A proline in a surface loop marks this site on sirohydrochlorin cobaltochelatase from Tumebacillus. Its ring offers a nonpolar surface to lean against, and its backbone carbonyl can accept hydrogen bonds. The binder is a 113-residue nanobody, numbered sequentially along its chain rather than by an antibody scheme. All structures here are computed, and every verdict on binding is a prediction drawn from the modeled interface, not a measurement.

Target sequence: MMTTGVLFVAHGSLLSAANQELFDLIEAVKARGTYALVEPAFLEGASPSLPEGLSTCVAKGADKVVVIPYFLLLGKHVTDDLPRAIAAAKERFPPVEFVQGEHLSFSERLGAAVLSRIRETGVLQWEAESAERGERHGSDGDV

Starting nanobody: QVQLVESGGGLVQPGRSLRLSCAASGYSISNAYLAWYRQAPGKQRELVASINKSGNTYYADSVKGRFTISRDNGKNTVYLQMNSLKPEDTAVYYCNVAALEYWGQGTQVTVSS

The two are predicted to dock like this:
């Protein structure tokens, strides 16, 4: 029986709260139950590292590892660092298959998420209320 | 405690066969990626054969067609059947379990007239 592991790769931060966002994503994806193995990795600044994450998927019995760059924009990590690490893992763990997926570029779903963030500020409602009363409020984008 | 114990090595003439065993204890190999490595004197350790959870295998070009890796989950043991042995196969052979940085002492295989 073939087991697919999914490895989400984030940049990593010395700020542990920022890294917690990836762990929260992992738990949400696991909760859907679609994949047997869902693991994190960080390029720097946190554990597990990218090589450690790849090895963990293999150790937990993955026959195929799908590497998903958790980045919004294309960059050297997507075009250079990930392919290099994947090539090394292919050499280290044959015959396990490793595939790099696309980073999180623009899509209609991402656009909808952005619009939701805008609505959460209340800026459109604030502007409508200010125009109705003849005044204007600043929103300082808290958080 | 996790232990890996290699056995089955020895001195044999070219063209003969040996079967290596690696018995694991303290760890179940049922879901493991398993590998055999070898290291000849003065050379770097090289991957010889591997088998993943699904039973898919890999062999180095130098041993393909002559060596067969297999596992017996009931005995918690991985095997390397080595046929048509050549002097170039002379090395210490080690088994390894992925995600464990654990190596046993190895078993010596010497192929000589």
């Amino acid at each position: 029986m073939m087991t697919t592991g999914v490895l989400f790769v984030a940049h990593g931060s010395l700020l542990s709260a920022a890294n917690q966002e990836l762990f929260d994503l992992i738990e949400a994806v696991k909760a859907r139950g679609t994949y047997a193995l869902v693991e994190p990795a960080f390029l720097e600044g946190a554990s597990p590292s990218l090589p450690e994450g790849l090895s963990t998927c293999v150790a937990k019995g993955a026959d195929k590892v799908v590497v998903i760059p958790y980045f919004l924009l294309l960059g050297k990590h997507v075009t250079d660092d990930l392919p290099r690490a994947i090539a090394a893992a292919k050499e280290r763990f044959p015959p396990v298959e490793f595939v790099q997926g696309e980073h999180l570029s623009f899509s209609e779903r991402l656009g909808a998420a952005v619009l939701s963030r805008i609505r959460e500020t209340g800026v459109l409602q604030w502007e409508a209320e200010s125009a109705e009363r003849g005044e204007r409020h600043g929103s300082d984008g808290d958080v | 405690q996790v232990q890996l114990v290699e056995s089955g090595g020895g001195l044999v003439q070219p063209g003969r066969s040996l079967r290596l065993s690696c018995a694991a204890s303290g760890y179940s190999i049922s879901n493991a990626y398993l590998a055999w490595y070898r290291q000849a004197p003065g050379k770097q350790r090289e991957l010889v054969a591997s088998i993943n959870k699904s039973g898919n295998t890999y062999y180095a070009d130098s041993v393909k067609g002559r060596f067969t890796i297999s596992r017996d989950n009931g005995k918690n043991t991985v095997y390397l059947q080595m046929n048509s042995l050549k002097p170039e196969d002379t090395a210490v052979y080690y088994c390894n379990v992925a995600a464990l940085e654990y190596w046993g002492q190895g078993t010596q295989v010497t192929v000589s007239s």

The proline is the target's Pro94, flanked by Phe93, Pro95 and Val96. Nearby, the target presents Val58, Ala59 and Arg92 on helices, and Gly61 and Asp63 in a loop. The nanobody meets this surface with its three binding loops (CDR1, CDR2 and CDR3) and with framework Leu47. Each step mutates the best design so far and is compared with it.

## Step 1: A98W

The A98W mutation seems, in the prediction, to hurt badly. The binder's Ala98, in CDR3, only grazes the target's Val58, Ala59 and Phe93. Tryptophan might fill a gap there, but the variant has no reliable docked position. The space is probably too small for its double ring, and alanine stays.

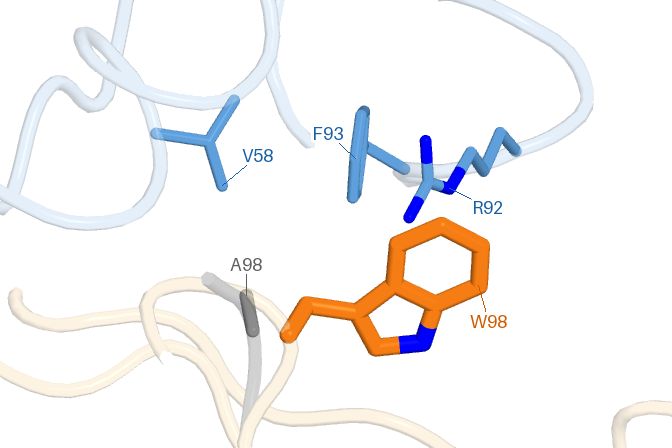
A98W, overlaid on the earlier pose, near the target's Val58, Arg92 and Phe93, with the old side chain gray, the new one orange and target residues blue. Only one of the repeated predictions is pictured each time, with dashes for its possible hydrogen bonds; the discussion ignores those that don't recur across predictions.

## Step 2: Y33E, S54G and T57R

Modeling suggests that Y33E, S54G and T57R together greatly loosen binding. The binder's Tyr33, in CDR1, lies against the target's Val58, Phe93, Pro94 and Val96 and hydrogen-bonds to the Pro94 backbone. In CDR2, Ser54 bonds to the target's Asp63 and Met1 backbone, while Thr57 skims Pro95.

The variant cannot be placed with confidence and is dropped. Glutamate brings charge to a nonpolar patch and glycine removes a bonding hydroxyl, so either could be responsible, as could the arginine.

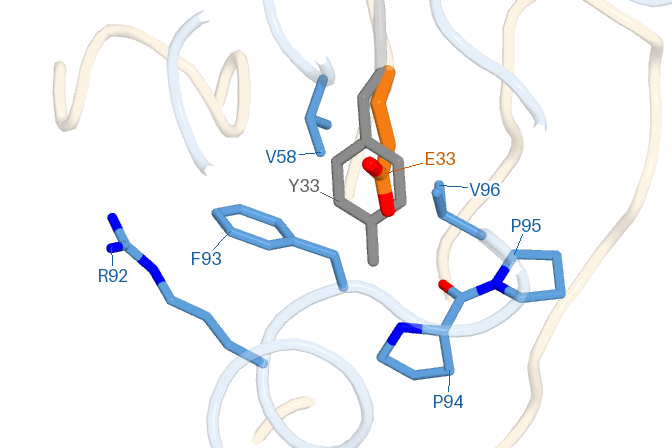
Y33E, overlaid on the earlier pose, with the target's Val58, Phe93, Pro94 and Val96.

## Step 3: Y33F, N56V and A98I

With Y33F, N56V and A98I, predicted affinity falls steeply. No dependable complex emerges. Phenylalanine keeps the ring of the binder's Tyr33 but lacks the hydroxyl that likely bonds to the target's Pro94. Isoleucine adds bulk at binder position 98, and valine replaces CDR2's Asn56, which just reaches the target's Pro95. The set is discarded without showing what the hydroxyl alone is worth.

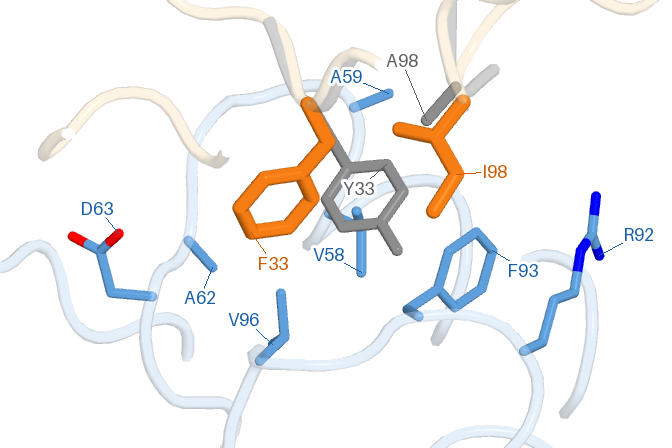
Y33F and A98I, overlaid on the earlier pose, among the target's Val58, Ala59, Phe93 and Val96.

## Step 4: Y58K

Swapped into the best design so far, Y58K is predicted to impair binding severely. The binder's Tyr58, in CDR2, rests on the target's Pro94 and Pro95. Aromatic faces pair well with proline rings, whereas lysine is flexible and charged. That mismatch may be why the model finds no convincing fit, and tyrosine is retained.

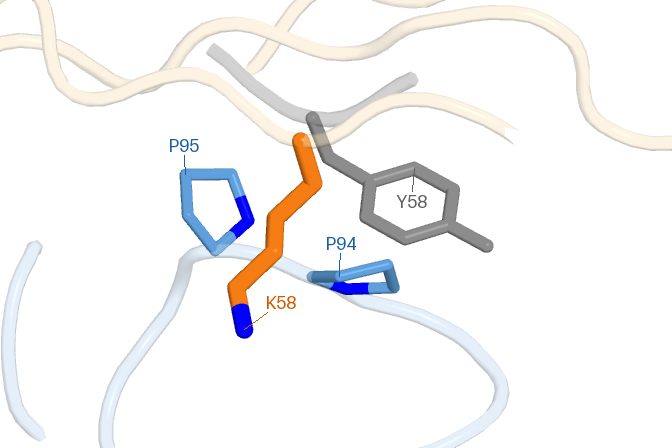
Y58K beside the target's Pro94 and Pro95.

## Step 5: Y58M

With Y58M, predicted binding weakens sharply. Methionine offers the target's two prolines an uncharged, nonpolar partner, yet the docking is again uncertain. Taken with lysine, this suggests that binder position 58 needs a flat ring and that hydrophobicity alone is not enough. The starting design still leads.

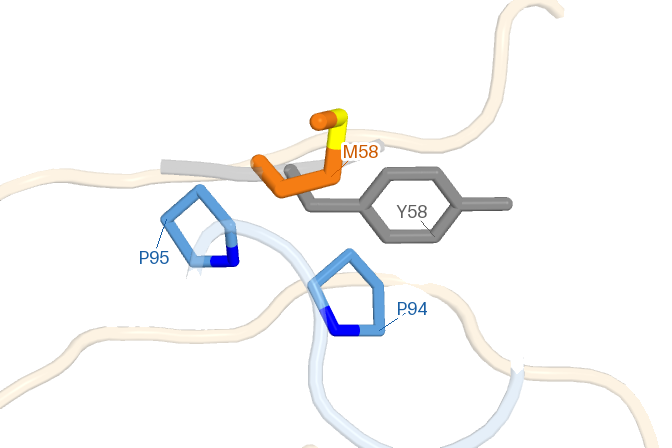
Y58M beside the target's Pro94 and Pro95.

## Step 6: Y33H, S54G and N56Y

The combination of Y33H, S54G and N56Y seems to do heavy damage to predicted binding. Histidine gives binder position 33 a smaller, more polar ring for the patch around the target's Phe93. Glycine again removes the serine hydroxyl that faces the target's Asp63, and tyrosine enlarges a light contact with Pro95. With no trustworthy structure, the causes cannot be separated, and none of the three is kept.

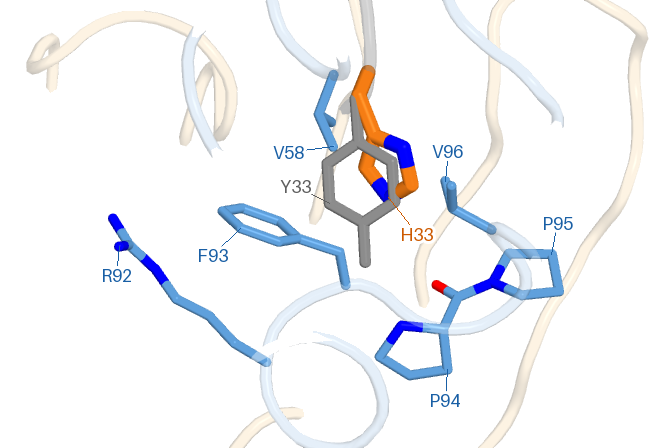
Y33H, overlaid on the earlier pose, with the target's Val58, Phe93, Pro94 and Val96.

## Step 7: N52S

The modeled complex suggests that N52S leaves binding about the same. The binder's Asn52, in CDR2, hydrogen-bonds to the target's Asp63, and serine does so too. The binder's Ser54 loses its bond to the target's Met1 backbone, with little net effect. Position 52 apparently accepts more than one small donor, but serine offers no gain and is not adopted.

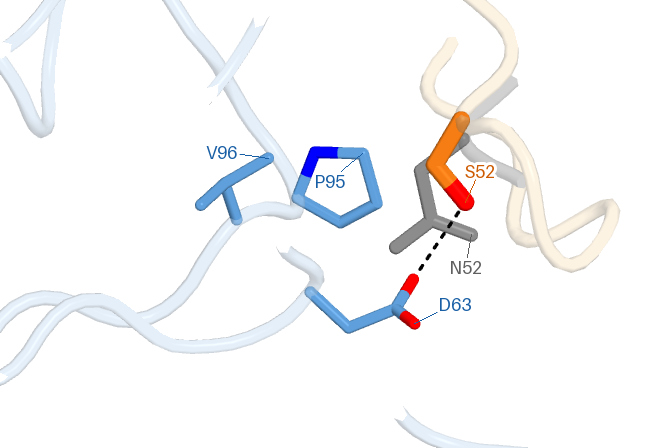
N52S with the target's Asp63, Pro95 and Val96.

## Step 8: L100Q

With L100Q, the nanobody's predicted affinity rises. Neither leucine nor glutamine at this CDR3 position holds a lasting contact with the target. The difference appears next door, where the binder's Ala99, already against the target's Ala59, now also meets Val58 and Phe93. The polar side chain may let the loop settle closer, an indirect effect. L100Q is carried forward.

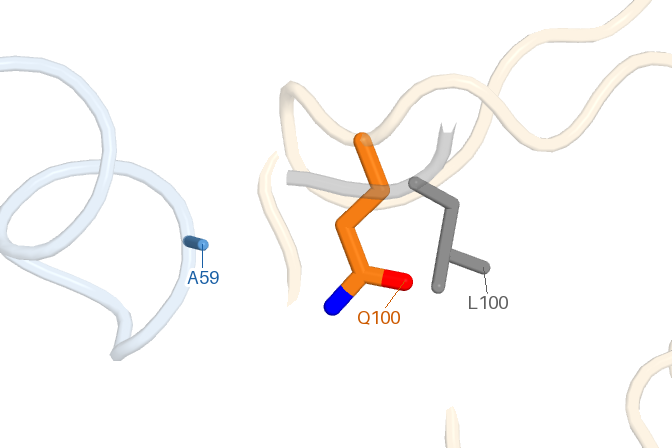
L100Q near the target's Ala59.

## Step 9: A32N, L34T and N52T

Introduced together, A32N, L34T and N52T boost predicted binding. Threonine at binder position 52 keeps the hydrogen bond to the target's Asp63 and adds contact with Pro95, a double role suited to a side chain with both a hydroxyl and a methyl.

In CDR1, Asn32 brushes the target's Ala59, Lys60 and Gly61, where alanine made no stable contact, while position 34 stays out of the interface. The binder's Ala99 also reaches the target's Ser55. No mutation can claim the gain alone, and all three join the best design so far.

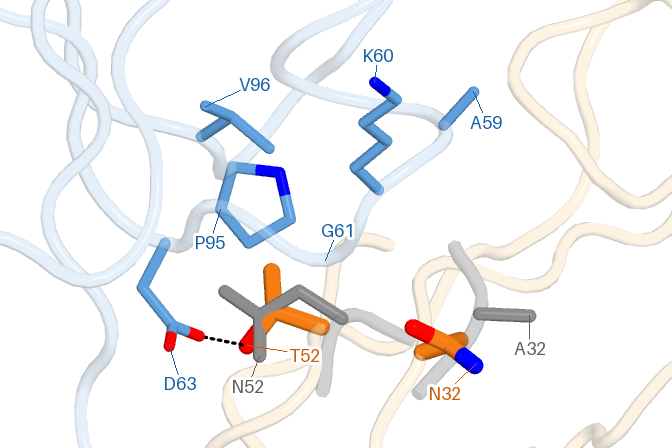
N52T and A32N with the target's Ala59, Lys60, Gly61, Asp63 and Pro95.

## Step 10: A98N

With A98N, predicted binding weakens. Asparagine presses against the target's Ala59, which the binder's Ala98 only grazes, but three hydrogen bonds disappear elsewhere. The binder's Lys53 loses the target's Thr3, the Ser54 backbone loses Asp63, and Gln100 loses a bond it has by now formed with Arg92. As with tryptophan, extra bulk may be displacing the binder, so alanine remains.

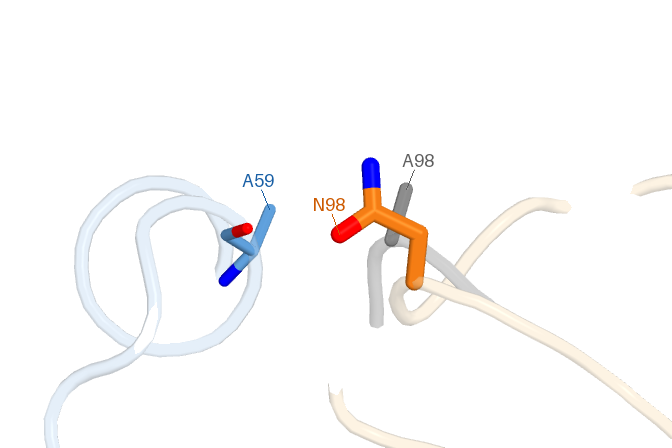
A98N beside the target's Ala59.

## Step 11: T52Y, S54W and N56Y

The T52Y, S54W and N56Y mutations seem to hurt greatly, by the model's estimate. The binder's Thr52 and Ser54 both hydrogen-bond to the target's Asp63, and Asn56 sits at the edge of Pro95. With three large aromatics in their place, no credible arrangement is found. Crowding and lost bonds to the aspartate are plausible causes, and the set is rejected.

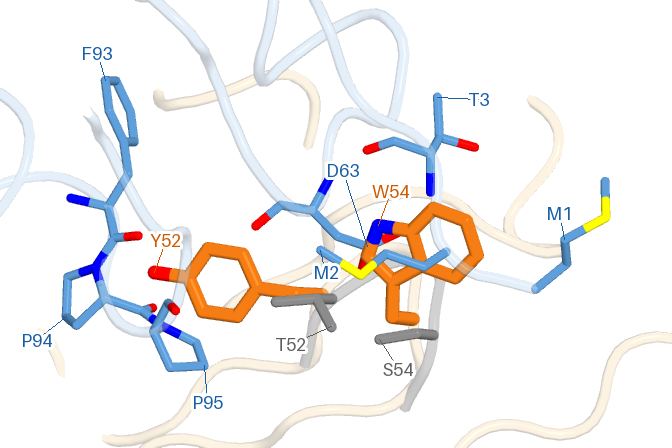
T52Y and S54W, overlaid on the earlier pose, near the target's Met1, Met2, Asp63 and Pro95.

## Step 12: N31T, Y33K and A99D

Modeling suggests that N31T, Y33K and A99D loosen binding drastically. The binder's Asn31, in CDR1, has only a glancing contact with the target's Gly61. Its Tyr33 and Ala99, however, both cover the target's Val58 and Phe93, where charged side chains would pay heavily for shedding water. That could explain why the variant finds no settled position, though no mutation is isolated. None is kept.

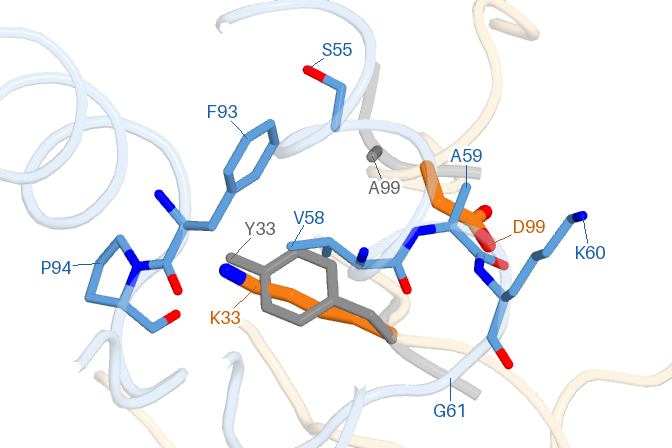
A99D and Y33K, overlaid on the earlier pose, with the target's Ser55, Val58, Ala59, Phe93 and Pro94.

## Step 13: N32A, Y58H and Q100L

With N32A, Y58H and Q100L, predicted affinity falls. Histidine at binder position 58 still lies against the target's Pro94 and Pro95, consistent with a preference for a ring.

The other two mutations restore starting residues. Ala32 gives up the light contacts around the target's Lys60, and Leu100 loses glutamine's hydrogen bond to the target's Arg92 and its contact with Phe93. The binder's Glu101 regains the salt bridge to Arg92 that it had at the start, but this does not compensate. The loss cannot be assigned to histidine alone, and the step 9 design stands.

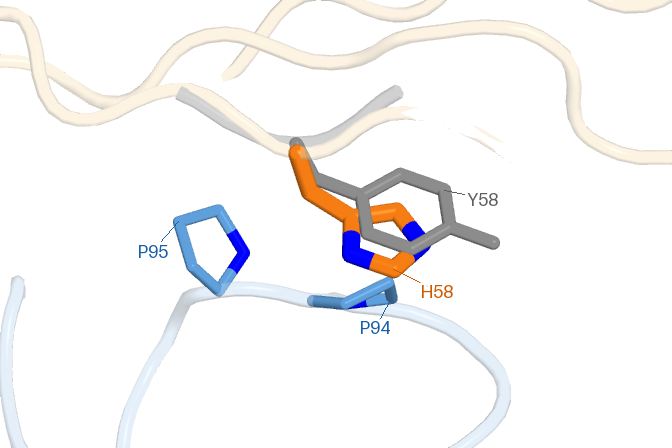
Y58H beside the target's Pro94 and Pro95.

## Step 14: K53E

Placed in the best design so far, K53E is expected to impair binding severely. The binder's Lys53, in CDR2, hydrogen-bonds to the target's Thr3 and lies along Gly61. With glutamate, the model cannot dock the binder reliably. A negative charge near the target's Asp63 is probably repelled, and the shorter side chain may cover Gly61 less well. Lysine stays.

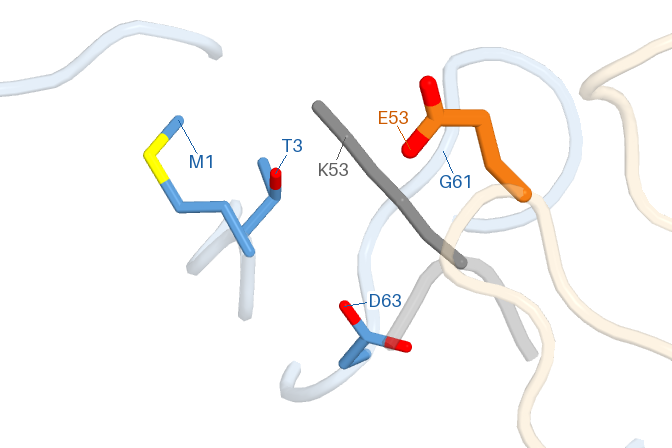
K53E with the target's Met1, Thr3, Gly61 and Asp63.

## Step 15: N31I

With N31I, predicted binding improves. Isoleucine itself makes no lasting contact, giving up asparagine's slight touch on the target's Gly61. Instead, the binder's Ser30 and Asn32 gain hydrogen bonds to the target's Ala59 backbone, and the backbone of its Ala98 bonds to the target's Arg92.

In exchange, the binder's Lys53 loses the target's Thr3, the Ser54 backbone loses Asp63, and Ala99 leaves Ser55. CDR1 may be reseating, though the contacts do not show how isoleucine causes this. N31I is carried forward.

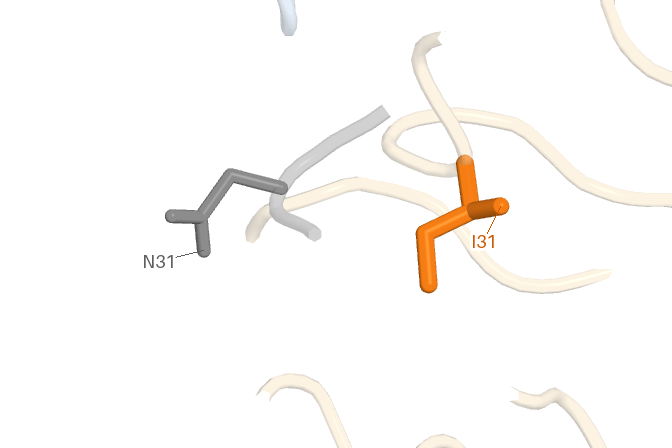
N31I, with the old binder overlaid on the new pose and no target residue close enough to draw.

## Step 16: Y33E, Y58E and A98K

Together, Y33E, Y58E and A98K seem to be very harmful to predicted binding. Both binder tyrosines around the target's Pro94 become acids, and lysine replaces an alanine now nestled against the target's Val58, Ala59 and Phe93, close to the positive Arg92. No reliable complex results, probably because three charges land on a largely nonpolar surface. The mutations are dropped.

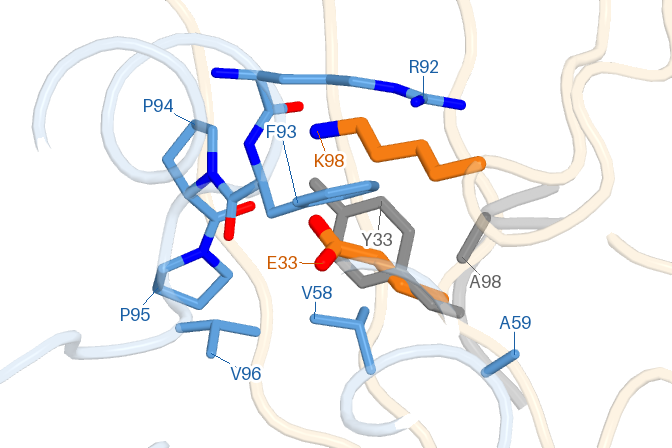
Y33E and A98K, overlaid on the earlier pose, with the target's Val58, Ala59, Arg92, Phe93 and Pro94.

## What the target wants

The best design overall comes from step 15 and carries N31I, A32N, L34T, N52T and L100Q. Its interface is modeled with confidence, and it is predicted to bind far better than the starting nanobody.

Final nanobody: QVQLVESGGGLVQPGRSLRLSCAASGYSISINYTAWYRQAPGKQRELVASITKSGNTYYADSVKGRFTISRDNGKNTVYLQMNSLKPEDTAVYYCNVAAQEYWGQGTQVTVSS

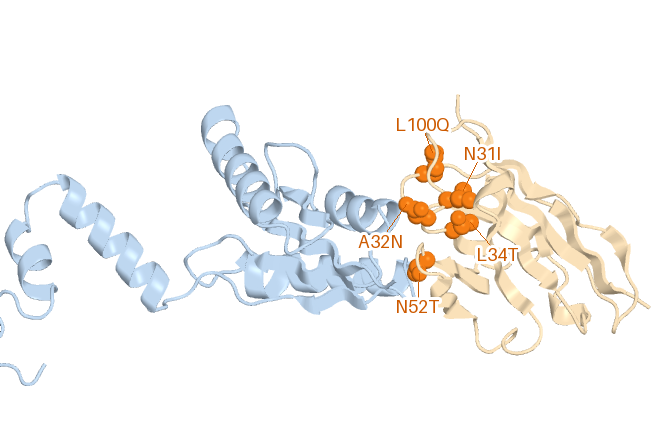
The whole final complex, with the target pale blue, the binder pale orange and side chains that differ from the start as orange spheres.

The predictions favor rings around the target's Pro94. The binder's Tyr58 covers both prolines, while Tyr33 spans the nonpolar patch and bonds to the Pro94 backbone, supported by Leu47 and Ser50. The case for Tyr33 is less direct, since it is never mutated alone.

Facing the target's Asp63, the predictions favor small hydrogen-bond donors at binder positions 52 and 54, with lysine rather than glutamate at 53. They also favor a small residue at binder position 98, and polar Ser30 and Asn32 to reach the target's Ala59 backbone. Ile31 and Gln100 each help when introduced alone, apparently by shifting their neighbors.

The changes to avoid, on these predictions, are added bulk at binder position 98, loss of the ring at 58 and an acid at 53. Combinations that put charge on the Val58 and Phe93 patch of the target, or crowd its Asp63 with large aromatics, are also expected to bind much worse.